# Designing a minibinder for a DUF3240 family protein from a Myxococcota bacterium

Target sequence: MKCLSIVIHEAARENLVDQLSSNPAVRHWQVVQAQGRYTSGHLNPFETTSDKVSGNIPRVRFDILIDEQHIPPIVELLRMCKTCVKGRGLYWVTDLQDFGEF

Starting binder sequence: VSEEERLERKRALFLASVVEQALEQGRSPEQVEKVLRAAEQAFENPEFAATILRFDDDQVRFFGRRFAHMELRKQ

The two are predicted to dock like this:
Amino acid sequence: MKCLSIVIHEAARENLVDQLSSNPAVRHWQVVQAQGRYTSGHLNPFETTSDKVSGNIPRVRFDILIDEQHIPPIVELLRMCKTCVKGRGLYWVTDLQDFGEF
Amino acid sequence: VSEEERLERKRALFLASVVEQALEQGRSPEQVEKVLRAAEQAFENPEFAATILRFDDDQVRFFGRRFAHMELRKQ
């Protein structure tokens, strides 16, 4: 079991919620509000005027508990579906030393 | 075994998984045909085919189901 973390623009949140809510391979997921900037200078067509004025881009981070064998297919699906992430997204995978419920 | 033969086998597995997902969701024959057509069109992209070749069979089945779910939401 690993944690897949996905950071996307807030406007793409419902697309990913839909994918995760109907996915039987997903044990648990949660959403965290985040702010950030791209350091590469890429234009994001989903940036609002408010995003440009504030200098911070509103994002959400999904933290997803899932078996590692399912991670590559999910990542590739998101890479192929530009509208699912609405511009640029980031992901990383974290090993879980321990996992449980109270 | 040739890469073309491996791709054809994985393509068949992917398409079967797409149809299976649509049927499990109770979709009409017309909706099943639409999503199958979208899945077939995806293979016109060589990057898609290369991706499928990197997956093992269980990953191809999983990918097919998630592809179909995504496409069925668009209708």

All structures and outcomes here are model predictions, untested by experiment.

## 1. His69Arg

In the starting design, our initial reference, binder His69 lies in helix 4 and hydrogen-bonds to target Ser22. What does arginine do here?

Prediction: The mutant binds far worse, with no reliable pose, and is dropped. A second arginine one turn from binder Arg66 may cause crowding or repulsion.

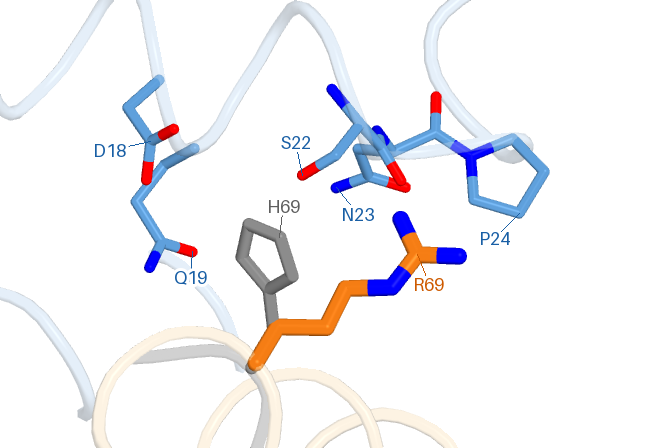
His69Arg overlaid on the reference pose near target Gln19 and Ser22, with the old side chain gray, the new one orange and target residues blue. Dashes in these pictures mark polar contacts in a single prediction; the text counts only contacts that most of the models share.

## 2. Gln25Arg

Binder Gln25, in helix 1, makes no lasting target contact. Does arginine change anything?

Prediction: Affinity is about the same. Arg25 finds no steady partner either, and the reference stays.

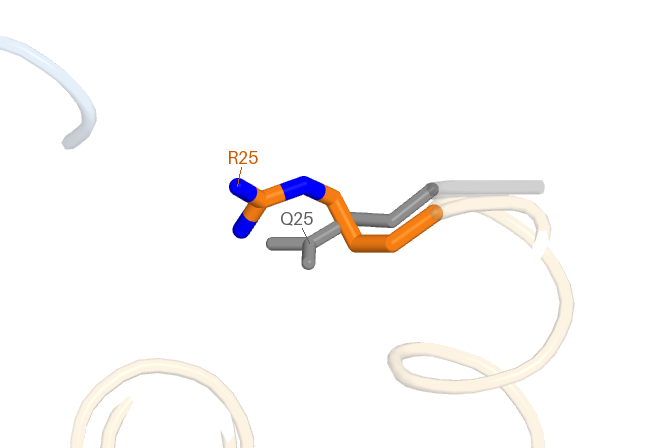
Gln25Arg, with no target residue near enough to draw.

## 3. Arg66Met

Binder Arg66, in helix 4, hydrogen-bonds to target Gln19 and Ser22 and touches Asn23. How does methionine compare?

Prediction: It binds better and becomes the reference. Met66 has a backbone hydrogen bond to target Gln19 and packs against Ile74 and Leu77. Covering this hydrophobic patch probably outweighs the lost polar contacts.

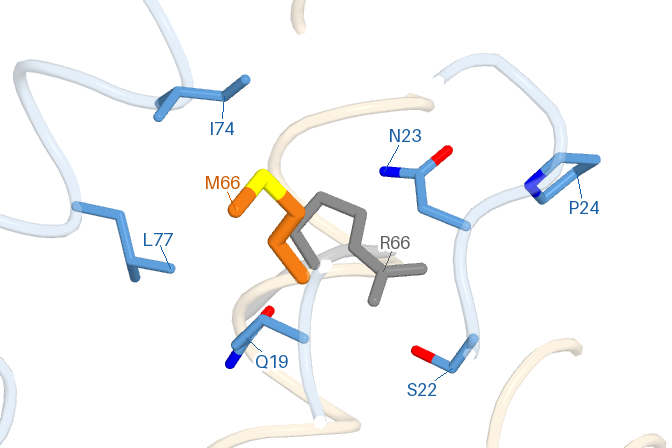
Arg66Met with target Gln19, Ser22, Ile74 and Leu77.

## 4. His69Arg

With Met66 in place, binder His69 touches target Asp18, Gln19 and Ser22, hydrogen-bonding to Asp18 and Ser22. How does arginine fare now?

Prediction: Affinity is higher, and the substitution is kept. Arg69 only grazes the target, so its own contacts hardly explain this, though binder Arg54 gains a salt bridge to target Glu76. The reversal from mutant 1 suggests that Arg66 was the obstacle.

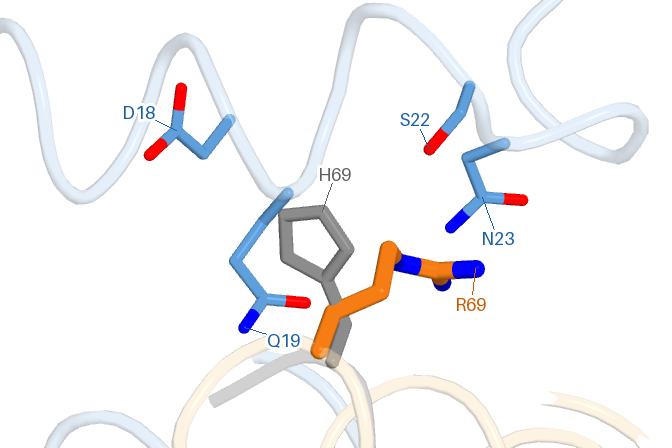
His69Arg with target Asp18, Gln19, Ser22 and Asn23.

## 5. Phe55Asp

Binder Phe55, in the loop before helix 4, rests on target Pro72, Pro73 and Glu76. What follows from putting aspartate here?

Prediction: Binding is impaired, so Phe55 stays. The pose shifts, Asp55 hydrogen-bonds to target His70, and binder Arg54 loses its salt bridge. A small, charged group is probably a poor cover for proline rings.

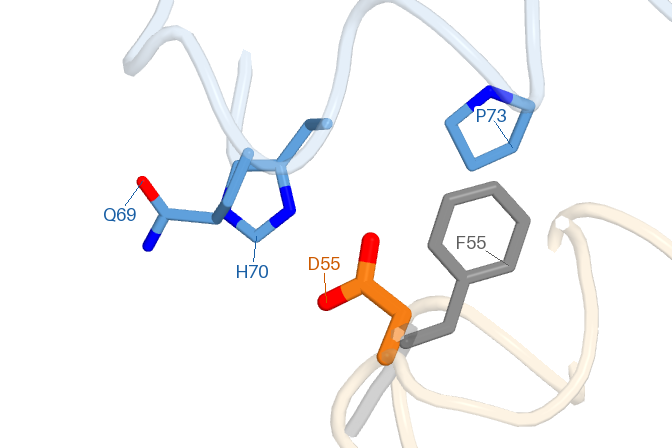
Phe55Asp with target Gln69, His70 and Pro73, the old binder overlaid on the new pose.

## 6. Phe62Trp/Phe63His

In helix 4, binder Phe62 touches target Asn23, Ala25, His70, Pro73 and Ile74, while Phe63 covers Pro73, Glu76, Leu77 and Met80. How do different rings perform?

Prediction: The mutant ranks far lower and is set aside. In a shifted pose, Trp62 turns toward target Gln19 and Ser22, and His63 misses Glu76 and Met80. Extra bulk at 62, polarity at 63 or both could be responsible.

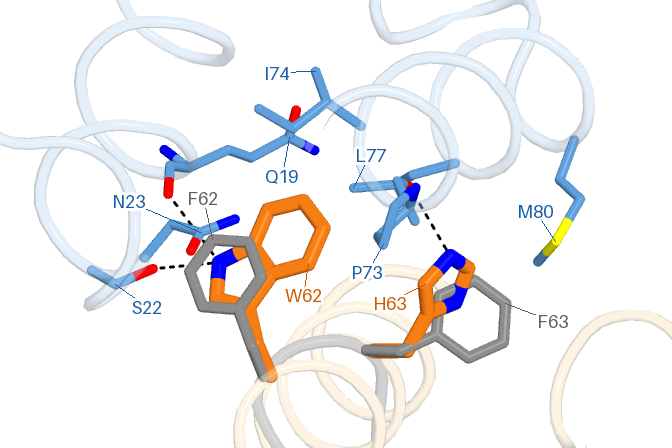
Phe62Trp/Phe63His with target Gln19, Ser22, Pro73 and Leu77, the old binder overlaid on the new pose.

## 7. Phe55Tyr

Tyrosine adds a hydroxyl to the binder ring lying on target Pro72, Pro73 and Glu76. What is the effect?

Prediction: Affinity is lower, and the reference stands. Tyr55 retains only target Pro73, and binder Arg54 loses its salt bridge. The hydroxyl may stop the ring from seating fully.

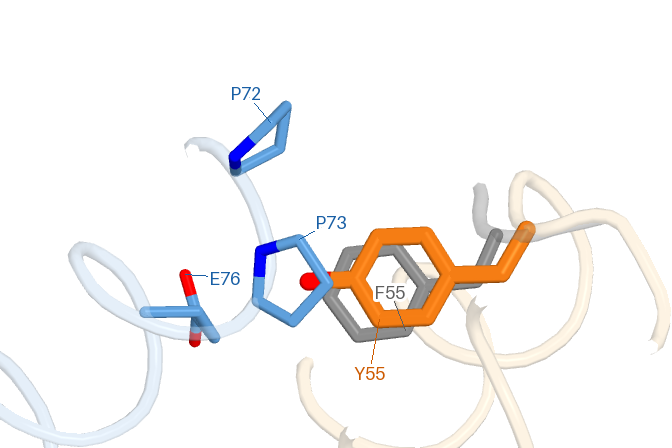
Phe55Tyr with target Pro72, Pro73 and Glu76.

## 8. Phe62Met

Binder Phe62 spans target Asn23, Ala25, His70, Pro73 and Ile74. What happens with methionine?

Prediction: Binding improves, and Met62 joins the reference. It packs on target His70 and Pro73, a smaller footprint that does not itself explain the gain. A flexible hydrophobic chain may fit more easily than a rigid ring.

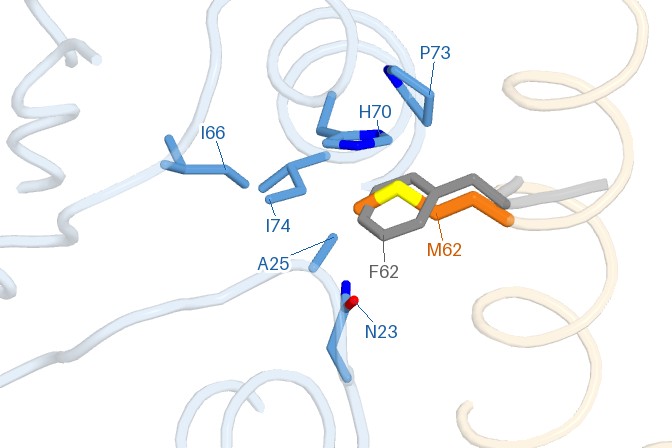
Phe62Met with target Asn23, His70, Pro73 and Ile74.

## 9. Arg69Ser

Binder Arg69 now lies against target Gln19 and Ser22, hydrogen-bonding to the Ser22 backbone. How does serine compare?

Prediction: It binds worse, so Arg69 remains. Ser69 hardly reaches either target residue and is probably too short.

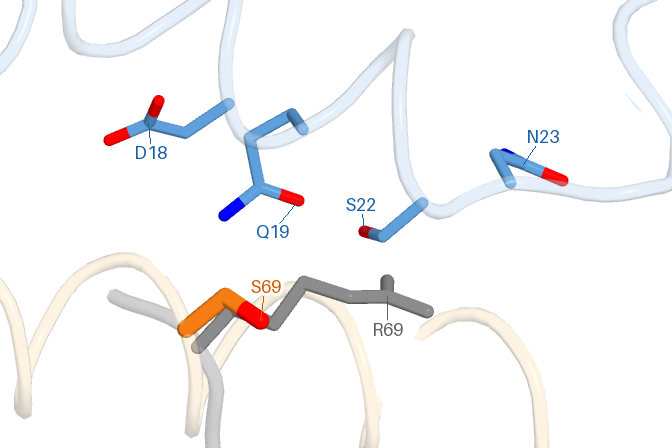
Arg69Ser with target Asp18, Gln19, Ser22 and Asn23.

## 10. Glu47Arg

Binder Glu47, in helix 3, has no stable target contact. Does reversing its charge matter?

Prediction: The mutant ranks about level and is not kept. Arg47 sits near the like-charged target Arg79 without evident cost, perhaps because both can move in solvent.

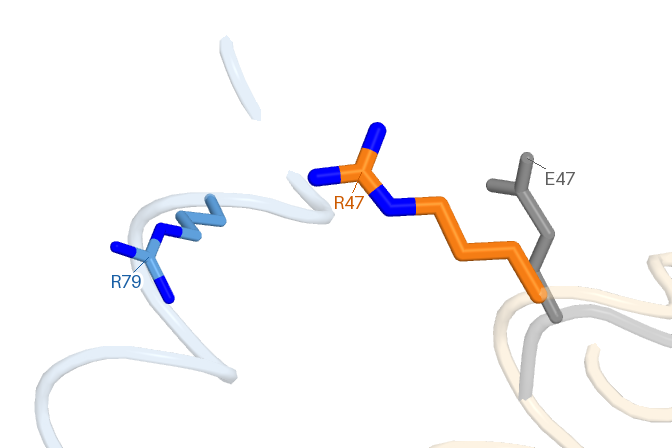
Glu47Arg with target Arg79.

## 11. Gln25Arg/Met70Lys

Binder Gln25 has no steady partner, while Met70, in helix 4, packs on target Leu77, Cys81 and Cys84. What do these substitutions do together?

Prediction: Affinity is higher, and both enter the reference. Arg25 forms a salt bridge with target Asp18 and a hydrogen bond to Ser22. Lys70 preserves methionine's contacts, presumably through its hydrocarbon stem, and binder Arg69 gains a hydrogen bond to target Gln19. Gln25Arg alone was neutral in the starting design, and neither substitution is tried singly here, so credit cannot be assigned.

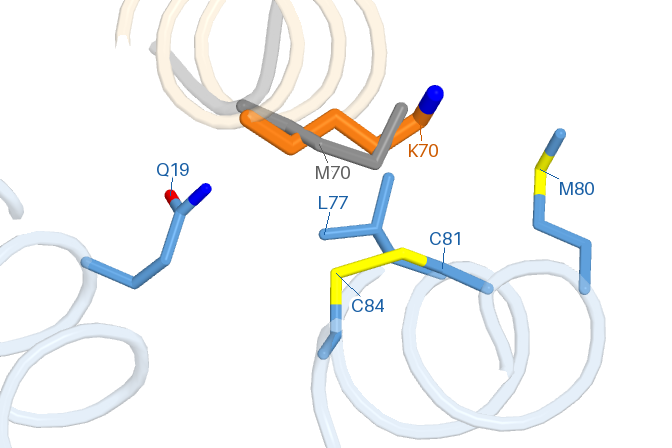
Met70Lys with target Leu77, Met80, Cys81 and Cys84.

## 12. Arg69Pro

Binder Arg69 hydrogen-bonds to target Gln19 and packs against Gln19 and Ser22. What does proline do?

Prediction: It impairs binding and is dropped. Pro69 makes no steady contact, the pose shifts, and binder Met62 leaves target His70 and Ile74. Proline lacks reach and may also distort helix 4.

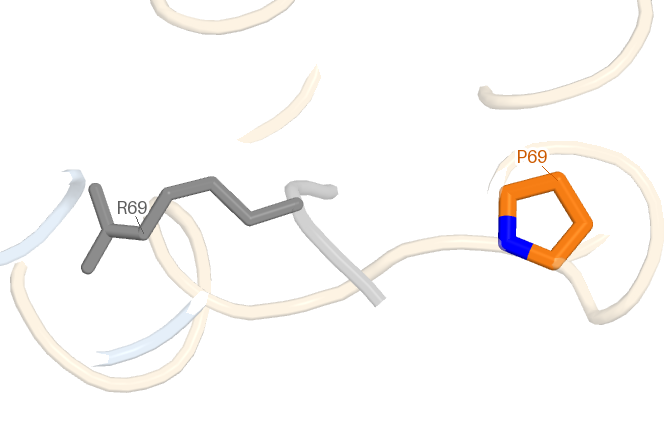
Arg69Pro, the old binder overlaid on the new pose, with no target residue near enough to draw.

## 13. Met66Asp/Phe67Leu

Binder Met66 packs on target Gln19, Ile74 and Leu77, and its helix neighbor Phe67 touches Met80. How does this pair of substitutions fare?

Prediction: Affinity is far lower, no dependable pose emerges, and neither is kept. A charge against the hydrophobic patch is a plausible cause, but Leu67 may contribute.

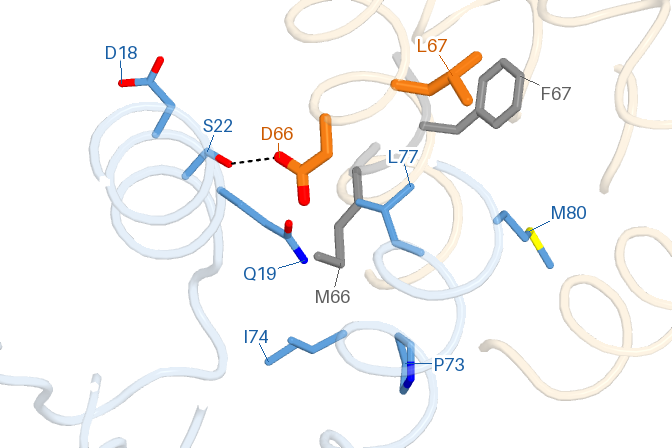
Met66Asp/Phe67Leu with target Gln19, Ile74, Leu77 and Met80.

## 14. Met62Ser

Binder Met62 now contacts target His70, Pro73 and Ile74. What results from serine here?

Prediction: The mutant binds far worse, leaving the reference unchanged. Ser62 trades that packing for a hydrogen bond to target Asn23, and binder Arg25 loses its links to target Asp18 and Ser22. The site seems to need more hydrophobic bulk.

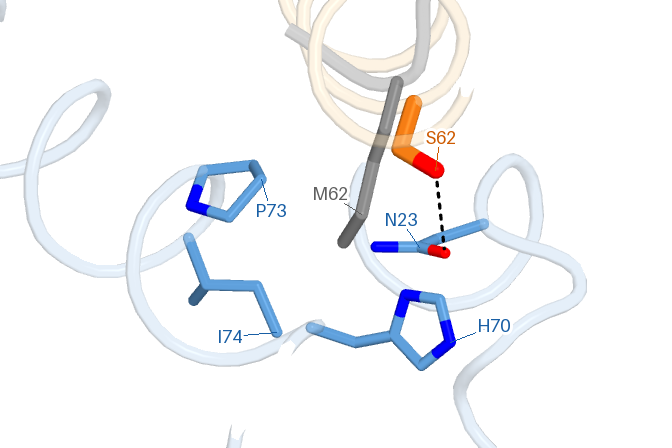
Met62Ser with target Asn23, His70, Pro73 and Ile74.

## 15. Arg69Leu

Binder Arg69 offers target Gln19 a hydrogen bond and packs against it and Ser22. How does leucine compare?

Prediction: Binding is about equal, and Arg69 stays. Leu69 still packs on target Gln19, suggesting that reaching this surface matters more than charge or hydrogen bonding.

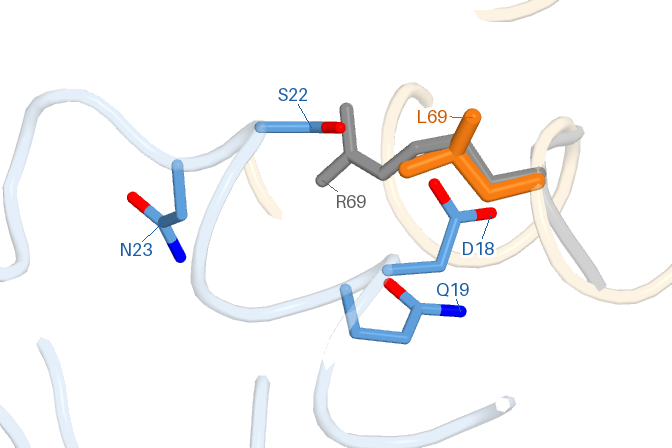
Arg69Leu with target Asp18, Gln19, Ser22 and Asn23.

## 16. Phe55Ile

Binder Phe55 covers target Pro72, Pro73 and Glu76. What does isoleucine do in its place?

Prediction: It ranks far lower, yields no trustworthy pose and is discarded. Hydrophobicity alone appears insufficient, perhaps because a branched chain cannot lie against prolines as a flat ring does.

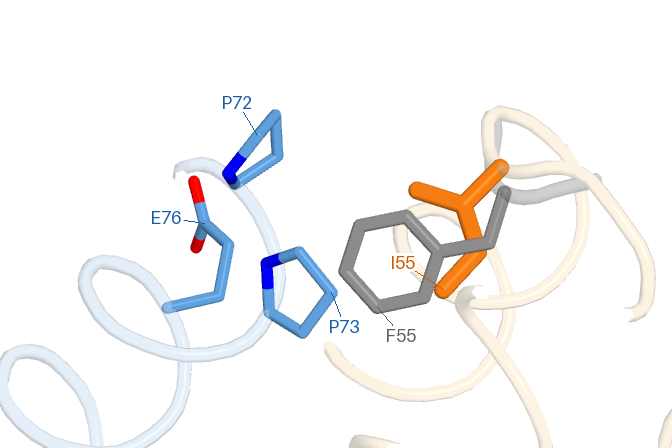
Phe55Ile overlaid on the reference pose, with target Pro72, Pro73 and Glu76.

## 17. Arg69Ser

Binder Arg69 contacts target Gln19 and Ser22 in a reference that now includes Arg25 and Lys70. How does serine fare in this setting?

Prediction: Affinity is far lower, a larger drop than for mutant 9, and Arg69 is retained. Ser69 again only skims the target, while binder Arg25 loses its bond to target Ser22 and binder Phe67 leaves target Met80. A longer side chain may help steady these other contacts.

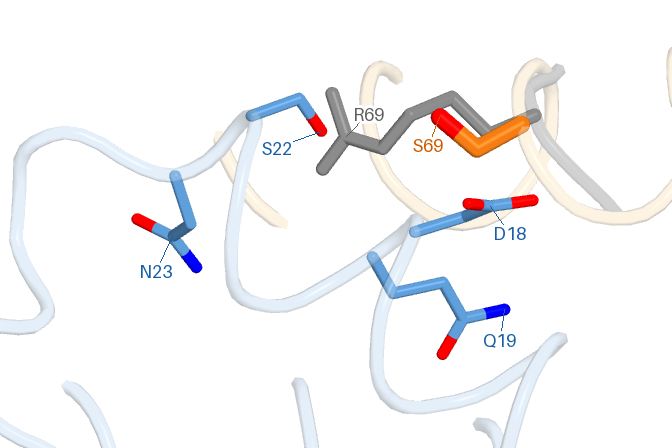
Arg69Ser with target Asp18, Gln19, Ser22 and Asn23.

## 18. Thr51His

Binder Thr51, in helix 3, packs against target Glu76. What changes with histidine?

Prediction: The mutant binds worse, so Thr51 stays. His51 keeps the packing and adds a hydrogen bond to target Glu76, so the contacts do not explain the loss.

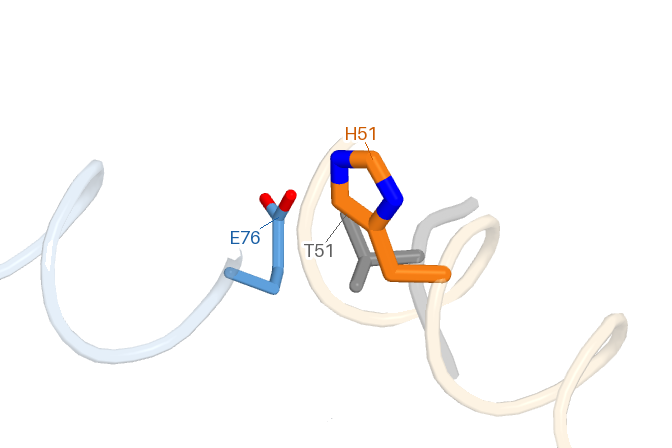
Thr51His with target Glu76.

## 19. Ala49Asn

Binder Ala49, in helix 3, has no persistent target contact. Does asparagine make a difference?

Prediction: Affinity is essentially unchanged, and the reference holds. Asn49 also finds no steady partner, and although binder Arg73 stops packing on target Asp18, there is no apparent cost.

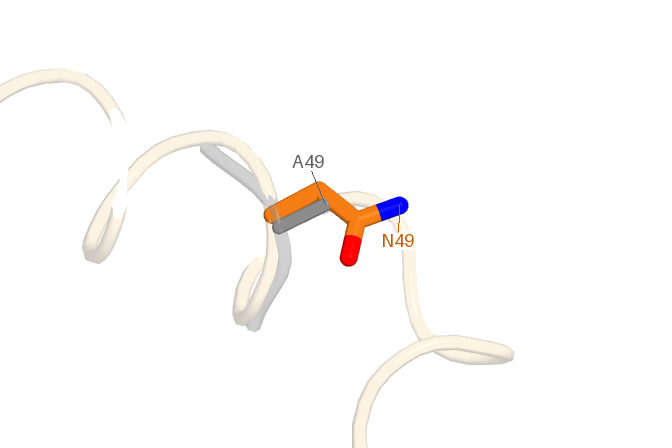
Ala49Asn, with no target residue near enough to draw.

## What the predictions favor

The best design is mutant 11, which carries Gln25Arg/Phe62Met/Arg66Met/His69Arg/Met70Lys. It is predicted to bind far better than the starting design, with a confidently modelled interface.

Final binder sequence: VSEEERLERKRALFLASVVEQALERGRSPEQVEKVLRAAEQAFENPEFAATILRFDDDQVRMFGRMFARKELRKQ

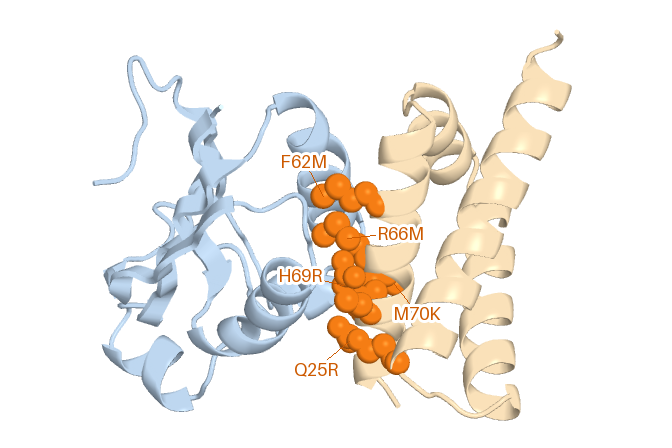
The final complex, with the target pale blue, the binder pale orange and side chains that differ from the start as orange spheres.

The predictions favor hydrophobic coverage of the target helix bearing Pro72, Pro73, Ile74, Leu77 and Met80. Binder position 55 prefers phenylalanine over aspartate, tyrosine or isoleucine. Methionine is the best residue tried at both 62 and 66, where it reaches target Pro73 and Leu77, respectively. Binder Phe48, Phe63 and Phe67 cover target Met80, though none is varied alone, and Lys70 lies along target Leu77, Cys81 and Cys84.

The polar edge at target Asp18, Gln19 and Ser22 is met by binder Arg25, Arg69 and Arg73. Position 69 appears to need reach, which arginine or leucine provides. Arg25's salt bridge belongs to a favored pair of substitutions, but its separate value is unknown.

The predictions argue against small polar residues in the hydrophobic core of the interface, serine or proline at binder position 69, histidine at 51, and arginines at both 66 and 69. On this target, a new hydrogen bond does not appear to make up for lost hydrophobic packing.